# An antibody Fv against ribosomal protein bS20

The target is bS20, a protein of the small ribosomal subunit, from Lysinibacillus sphaericus.

Target sequence: MPNIKSAIKRVKVNEKANIANSQAKSAMRTTVKKAENAVAENAENKQELLQAAFKSLDKAASKGLIHKNAAARKKSRLAKKA

Starting Fv: VH: QVQLQESGPGLVKPSETLSLTCTVSGFLSTGEFYHWVRQAPGKGLEWLGVILGNVFIRYNTPFTSRLTISVDTSKNQFSLKLSSVTAADTAVYYCARTDQNGLQHWGQGTLVTVSS VL: EIVLTQSPDFQSVTPKEKVTITCRASQSIGKNLHWYQQKPDQSPKLLIKHASTLVSGIPSRFSGSGSGTDFTLTINSLEAEDAATYYCQQNKKFRWTFGQGTKLEIK

Here is the predicted structure of the unmutated complex.
């Protein structure tokens, strides 16, 4: 027995989830980018940033924001360049 | 509070493979650097290698042909294999984990003697 | 390869005195230098990270300084429990290296 009030609530919940997921993906991409730049520049903190990128990729994969295979490929690419 | 513990045979024959396991209490994070360090009797600390996320592995130069570091996340363990050992490989072997930049967490160490 | 050379190798010290240990790197490592204390039959313990940052729980009589190639560990008022071997360690490059160690004994 669908009703308009239940449909409106579902749309609002989906919108909040989409915004939160987009913000989480953006934060993960920023962390990975910082690691890529640190490795390319041989920065003093590259090991710390590499570690943070691995944690961020694993967290995003565990939340389903990216596929675990995509996280694994990105970690492998970072590891090769470091 | 994370805890690490080394395990494995205390005696290994020359030319054979030294094999050790480090067990991480609770959960082995694939976002942390896990290291092996050794110390020959009466000598200083020698860094052997590191693993991060099962894909980032680096070995100290003298060991690149003999050393393998691996991780088994299902068992919360990471391992060391050192092939073709001699008496010079007799040492206390430590596993350790970085907390940010330093080696903050250390196992108790295990003595491995290479002798006939 | 980055070689770390500590000085002195050994020092006999009197309680309450100031003790200084140096570590020199063969090439610049910025502040990527860490200090460890190891007592007999014990695992090493991290004292100082990033050249000068005191690790939580380490007594304030320990301090570190330096950048680039020259680094110093200072114990401002030595206590008997500070008798140990001290190591510096660099993580600028992934062939991480330790200094050869400095052993402190109580007179």
């Amino acid at each position: 027995m669908p009703n308009i009030k239940s449909a409106i609530k579902r749309v609002k919940v989906n919108e909040k989830a989409n915004i939160a997921n987009s913000q989480a993906k953006s934060a993960m991409r920023t962390t990975v980018k910082k690691a890529e730049n640190a490795v390319a520049e041989n920065a003093e903190n590259k090991q710390e940033l590499l570690q943070a990128a691995f944690k961020s990729l694993d967290k995003a994969a565990s939340k389903g924001l990216i596929h675990k295979n995509a996280a694994a490929r990105k970690k492998s690419r970072l590891a090769k360049k470091a | 509070q994370v805890q690490l513990q080394e395990s494995g045979p205390g005696l290994v024959k020359p030319s054979e493979t030294l094999s050790l396991t480090c067990t991480v209490s609770g959960f082995l994070s694939t976002g942390e650097f896990y290291h092996w360090v050794r110390q020959a009797p009466g000598k200083g600390l020698e860094w052997l290698g590191v693993i991060l996320g099962n894909v980032f592995i680096r070995y100290n130069t003298p060991f690149t042909s003999r050393l393998t570091i691996s991780v088994d996340t299902s068992k919360n363990q990471f391992s060391l294999k050192l092939s073709s050992v001699t008496a010079a490989d007799t040492a206390v072997y430590y596993c350790a984990r970085t907390d940010q930049n330093g080696l903050q967490h250390w196992g108790q160490g295990t003595l491995v003697t290479v002798s006939s | 390869e980055i070689v770390l050379t500590q000085s002195p190798d050994f020092q006999s010290v009197t309680p309450k005195e100031k003790v200084t240990i140096t570590c020199r790197a063969s090439q610049s490592i910025g502040k990527n230098l860490h200090w460890y204390q190891q007592k007999p039959d014990q695992s090493p313990k991290l004292l100082i990270k990033h050249a000068s940052t005191l690790v939580s729980g380490i007594p304030s009589r320990f301090s570190g300084s330096g950048s680039g190639t020259d680094f110093t560990l200072t114990i401002n008022s030595l206590e008997a429990e500070d008798a140990a071997t001290y190591y510096c360690q660099q993580n600028k490059k992934f062939r991480w290296t330790f200094g050869q160690g400095t052993k402190l004994e109580i007179k």

Numbering runs sequentially along each chain and follows no antibody scheme. Antibody residues are marked heavy or light, and all others belong to the target. Every structure and binding effect here comes from computation, not measurement.

The site is largely helical, with the nonpolar Leu50, Phe54 and Ala79 near the polar Gln47, Gln51, Lys55 and Asp58. At the start, heavy CDR1 meets the polar group, heavy CDR2 covers the nonpolar patch as far as the terminal Ala82, and light CDR3 gathers around Gln47.

## Heavy CDR1 and the polar face

Round 1 combines heavy G31Y, heavy Q100K and light K31R, and the variant is predicted to bind more avidly than the starting design. Heavy Tyr31 keeps the hydrogen bond that the glycine backbone makes to Gln51, while adding packing against Phe54, Lys55 and Asp58 and a hydrogen bond to Asp58. Light Arg31 gains a backbone bond to Glu44, and heavy position 100 stays peripheral. Heavy Thr30 loses its bond to Asp58, and heavy Glu32 its salt bridge to Lys55. The new ring plausibly outweighs these losses, though its effect is not isolated. All three substitutions enter the working design.

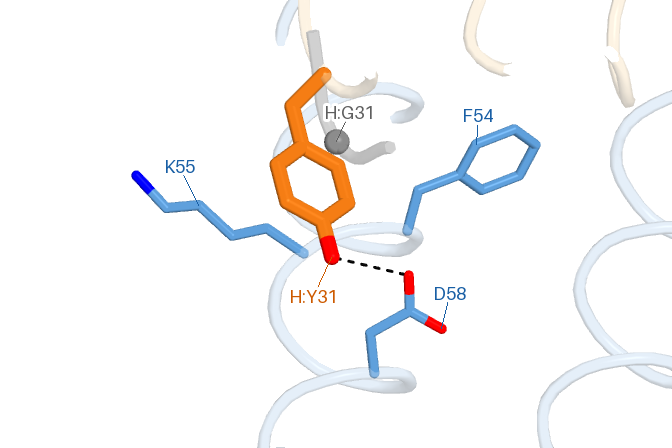
Heavy G31Y is shown with the old side chain gray, the new one orange, and target Phe54, Lys55 and Asp58 blue. In every panel, a dashed line is a polar contact in that particular model; the text goes by what most predictions agree on, which may be fewer bonds.

In round 2, the model suggests that heavy F33H leaves affinity far lower than before. Both rings lie against Gln47 and Gln51, and histidine even hydrogen-bonds to them, but light Asn91 and light Trp96 lose contacts with Gln47. Burying a polar ring may cost more in lost hydration than its bonds repay.

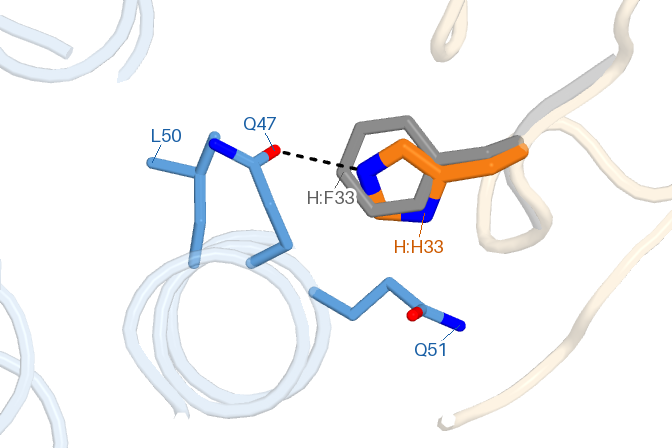
Heavy F33H appears beside target Gln47, Leu50 and Gln51.

Round 3 joins heavy F33H to heavy K100Y and light N91Y, and predicted binding suffers greatly. The substitutions touch both the packing of heavy Phe33 and the position whose backbone bonds to Gln47, light 91. The complex cannot be modelled reliably, so the new contacts are unknown.

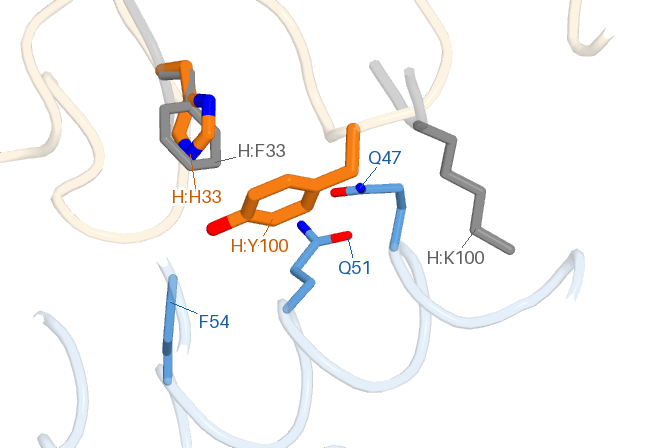
Heavy K100Y and F33H appear with target Gln47, Gln51 and Phe54, the old binder overlaid on the new pose.

## Heavy CDR2 and the nonpolar patch

When it comes to heavy R58M in round 4, computed binding gets worse. Arginine donates hydrogen bonds to the backbone of Ala79 and Ala82, whereas methionine only grazes Ala82. A helix end exposes carbonyl oxygens, which probably favor a positively charged donor over a thioether.

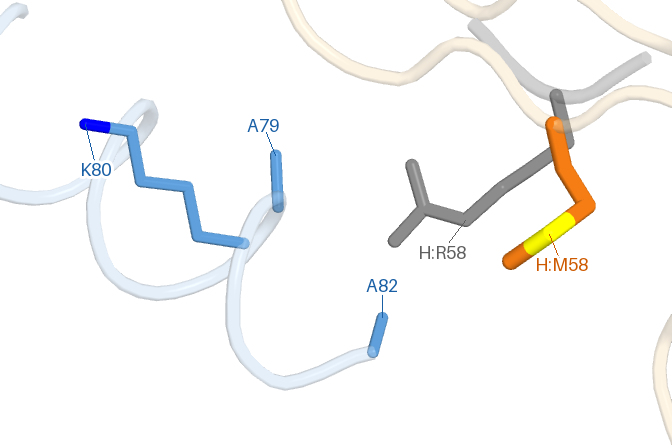
Heavy R58M appears beside target Ala79, Lys80 and Ala82.

The heavy F56G variant of round 5 is expected to bind far less avidly than the working design. Phenylalanine rests on Leu50, Ala79 and Ala82, and glycine has no side chain to cover them. No dependable pose emerges, so lost hydrophobic burial remains an inference.

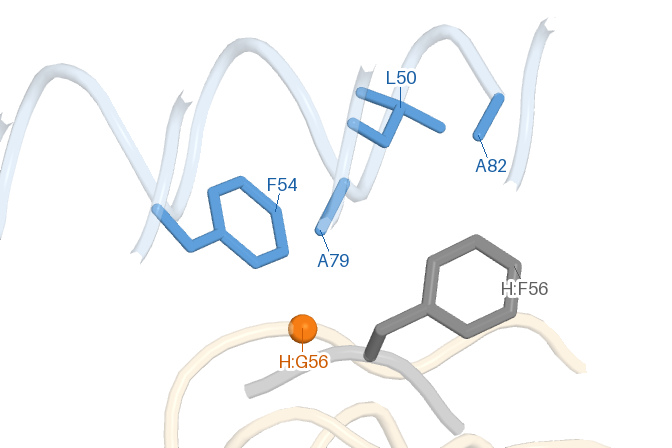
Heavy F56G appears with target Leu50, Phe54, Ala79 and Ala82.

For round 6, the model suggests that heavy R58L with light H50N and F94S leaves affinity much lower. The Fv sits differently, with neither heavy Leu58 nor light Ser94 in stable contact, and light position 50, in CDR2, bonds to Asn42 instead of Glu44. Losing the arginine's bonds echoes round 4, but the blame cannot be apportioned.

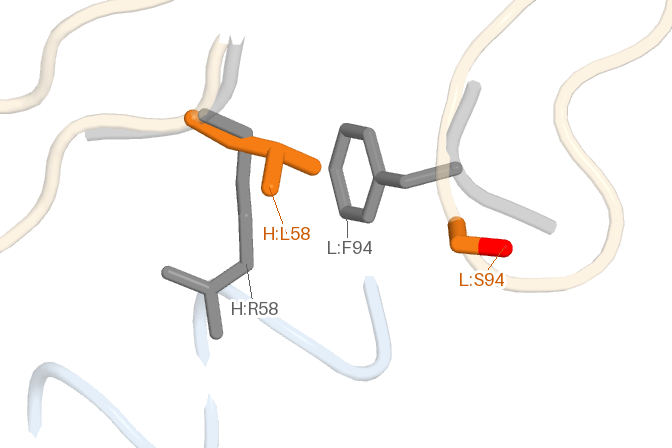
Heavy R58L and light F94S are shown with the old binder overlaid on the new pose.

With heavy L52Y, heavy F56I and light W96R in round 7, predicted binding suffers badly. Heavy Tyr52 adds Gln51 to the existing Phe54 contact, and light Arg96 hydrogen-bonds to Gln47 where tryptophan packs. Heavy Ile56 keeps Ala79 but misses Leu50 and Ala82, suggesting that polar gains do not replace nonpolar coverage. The working design remains that of round 1.

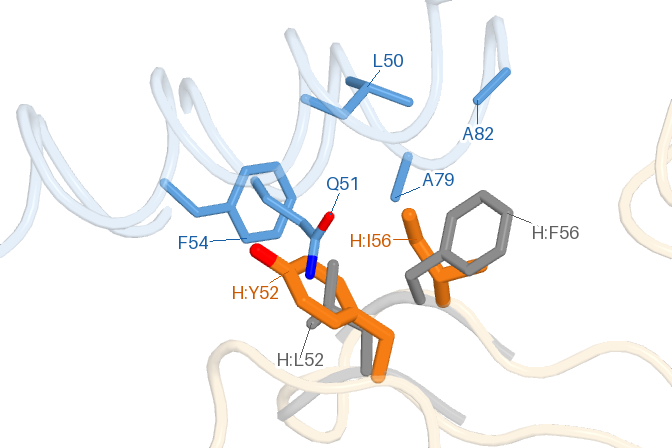
Heavy F56I and L52Y appear with target Leu50, Gln51, Phe54, Ala79 and Ala82.

## Light CDR3 and the adjoining heavy loops

When it comes to light F94W and W96L in round 8, computed binding gets better. Where phenylalanine only brushes Gln47, light Trp94 lies across Lys46, Gln47, Leu50 and Ala82 and hydrogen-bonds to the Ala82 backbone. Light Leu96 gives up the packing on Gln47. The indole, a broad ring with its own donor, is the likelier source of the gain, although the two are not tested apart. Both are carried forward.

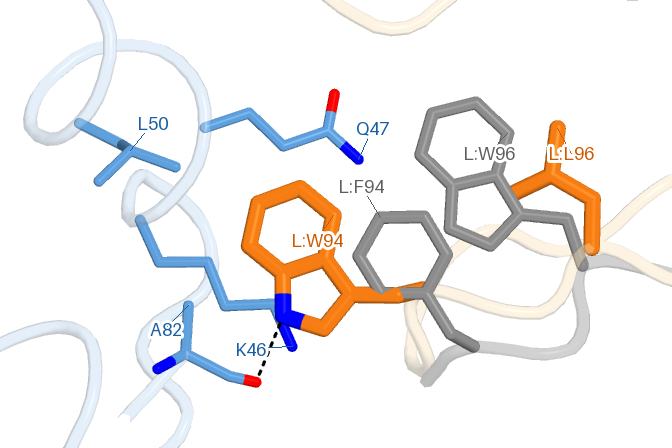
Light F94W and W96L appear with target Lys46, Gln47, Leu50 and Ala82.

The round 9 variant, heavy Y31D, F33E and F56I, is predicted to bind far less avidly than the working design. Three packing rings disappear, and the model cannot place the Fv with confidence. Aspartate at heavy position 31 might also repel Asp58.

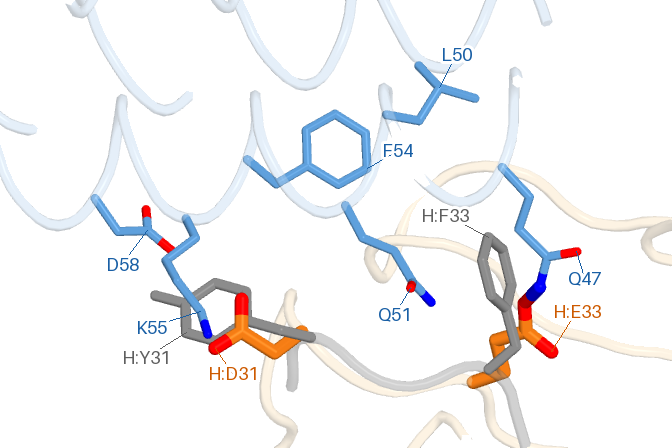
Heavy Y31D and F33E appear with target Gln47, Gln51, Phe54, Lys55 and Asp58.

In round 10, the model suggests that heavy E32K, heavy V55Y and light W94H leave affinity lower. Heavy Lys32 loses the hydrogen bond to Gln51, and light His94 keeps the Ala82 bond without the indole's packing. Heavy Tyr55 retains Phe54 and Lys75 and adds a bond to Asp58, apparently too little to compensate.

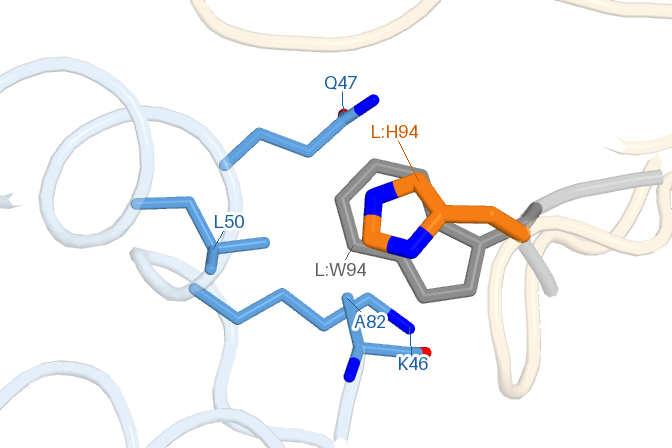
Light W94H appears beside target Lys46, Gln47, Leu50 and Ala82.

With heavy V55L alone in round 11, predicted binding suffers. Valine touches Phe54 and Lys75, but leucine keeps only Lys75. Despite polar gains elsewhere, leucine's shape seems to suit this spot beside Phe54 less well.

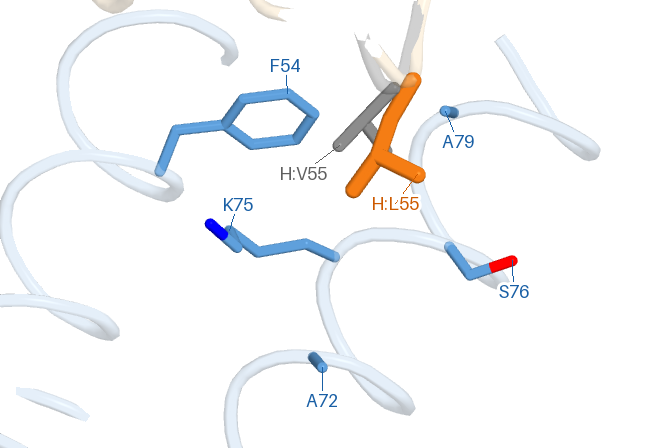
Heavy V55L appears among target Phe54, Ala72, Lys75, Ser76 and Ala79.

As for heavy E32F with light N91S and W94H in round 12, computed binding gets much worse. Heavy Phe32 loses the bond to Gln51, and light position 91 stays marginal. Light His94 packs against Lys46 and Gln47 and bonds to the latter, but relinquishes Leu50 and Ala82. Here, as in round 10, histidine looks too small to span what tryptophan does.

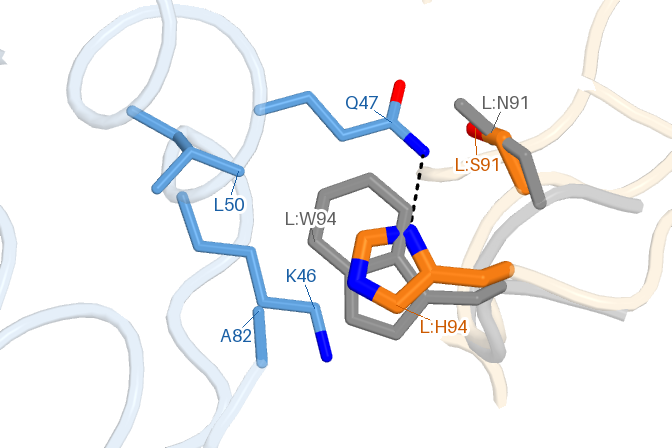
Light W94H and N91S appear with target Lys46, Gln47, Leu50 and Ala82.

The light K92Y variant of round 13 is expected to bind more avidly than the working design, and it is kept. The lysine side chain bonds to the Asn42 backbone, whereas tyrosine reaches Asn42 through its own backbone. A backbone bond to Lys46 persists. Since the ring shows no packing of its own, the contacts do not explain the gain.

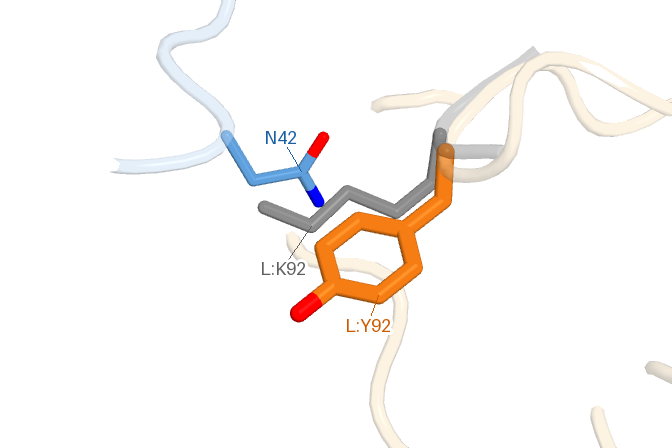
Light K92Y appears beside target Asn42.

For round 14, the model suggests that heavy Y31H and light W94F leave affinity lower than before. Heavy His31 retains the hydrogen bonds but no longer packs against Asp58. Light Phe94 retains the packing but has no donor for Ala82. Either loss could account for the decline.

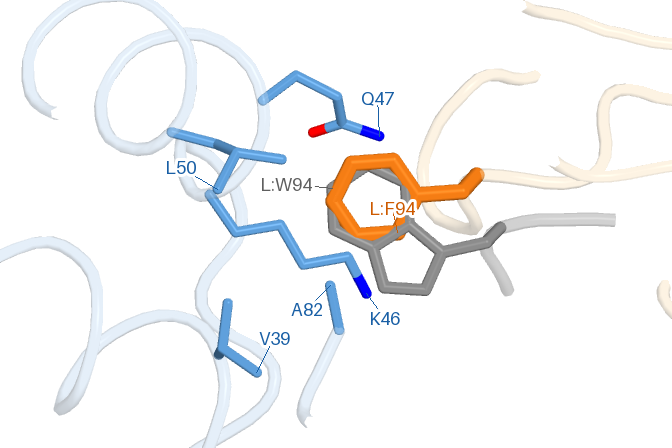
Light W94F appears with target Val39, Lys46, Gln47, Leu50 and Ala82.

With heavy F33R, heavy N101T and light W94Q in round 15, predicted binding suffers severely. The Fv shifts, heavy Arg33 trades ring packing for a bond to Gln47, and heavy Thr101, in CDR3, loses an already faint contact. Light Gln94 bonds to the backbone of Ala79, Lys80 and Ala82 but leaves Leu50, as do heavy Leu52 and heavy Phe56. Hydrogen bonds again seem a poor exchange for buried nonpolar surface.

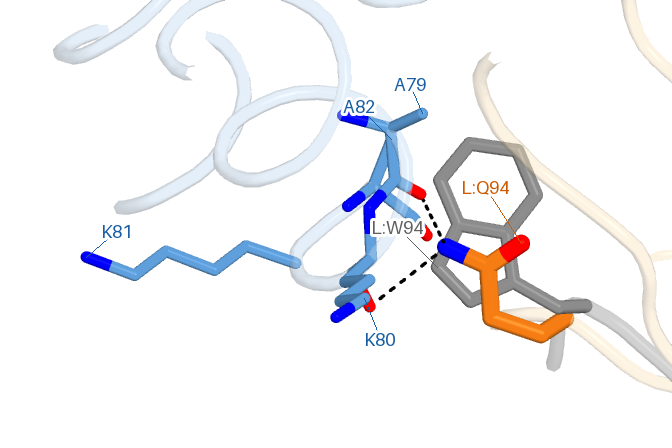
Light W94Q appears with target Ala79, Lys80, Lys81 and Ala82, the old binder overlaid on the new pose.

## The interface as a whole

The best design is that of round 13, carrying heavy G31Y and Q100K with light K31R, K92Y, F94W and W96L. It is predicted to bind far better than the start, through a confidently modelled interface.

Final Fv: VH: QVQLQESGPGLVKPSETLSLTCTVSGFLSTYEFYHWVRQAPGKGLEWLGVILGNVFIRYNTPFTSRLTISVDTSKNQFSLKLSSVTAADTAVYYCARTDKNGLQHWGQGTLVTVSS VL: EIVLTQSPDFQSVTPKEKVTITCRASQSIGRNLHWYQQKPDQSPKLLIKHASTLVSGIPSRFSGSGSGTDFTLTINSLEAEDAATYYCQQNYKWRLTFGQGTKLEIK

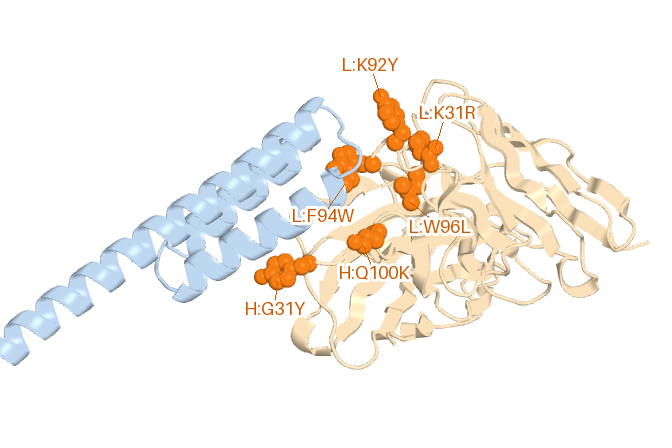
The final complex shows the target in pale blue and the binder in pale orange, with side chains that differ from the start as orange spheres.

The predictions favor broad aromatic coverage: heavy Tyr31 against Phe54, Lys55 and Asp58, heavy Phe33 over Gln47 and Gln51, and heavy Phe56 with light Trp94 around Leu50 and Ala82. At heavy 31 and light 94, large rings that also donate a hydrogen bond fare best, though the evidence comes from combined substitutions. Heavy Leu52 and the compact heavy Val55 complete the nonpolar cover, and heavy Arg58 supplies donors to the target's terminal backbone. Tyrosine is preferred to lysine at light 92, for reasons that remain unclear. The predictions disfavor shrinking the central rings, removing that arginine, or giving up packing for extra polar contacts.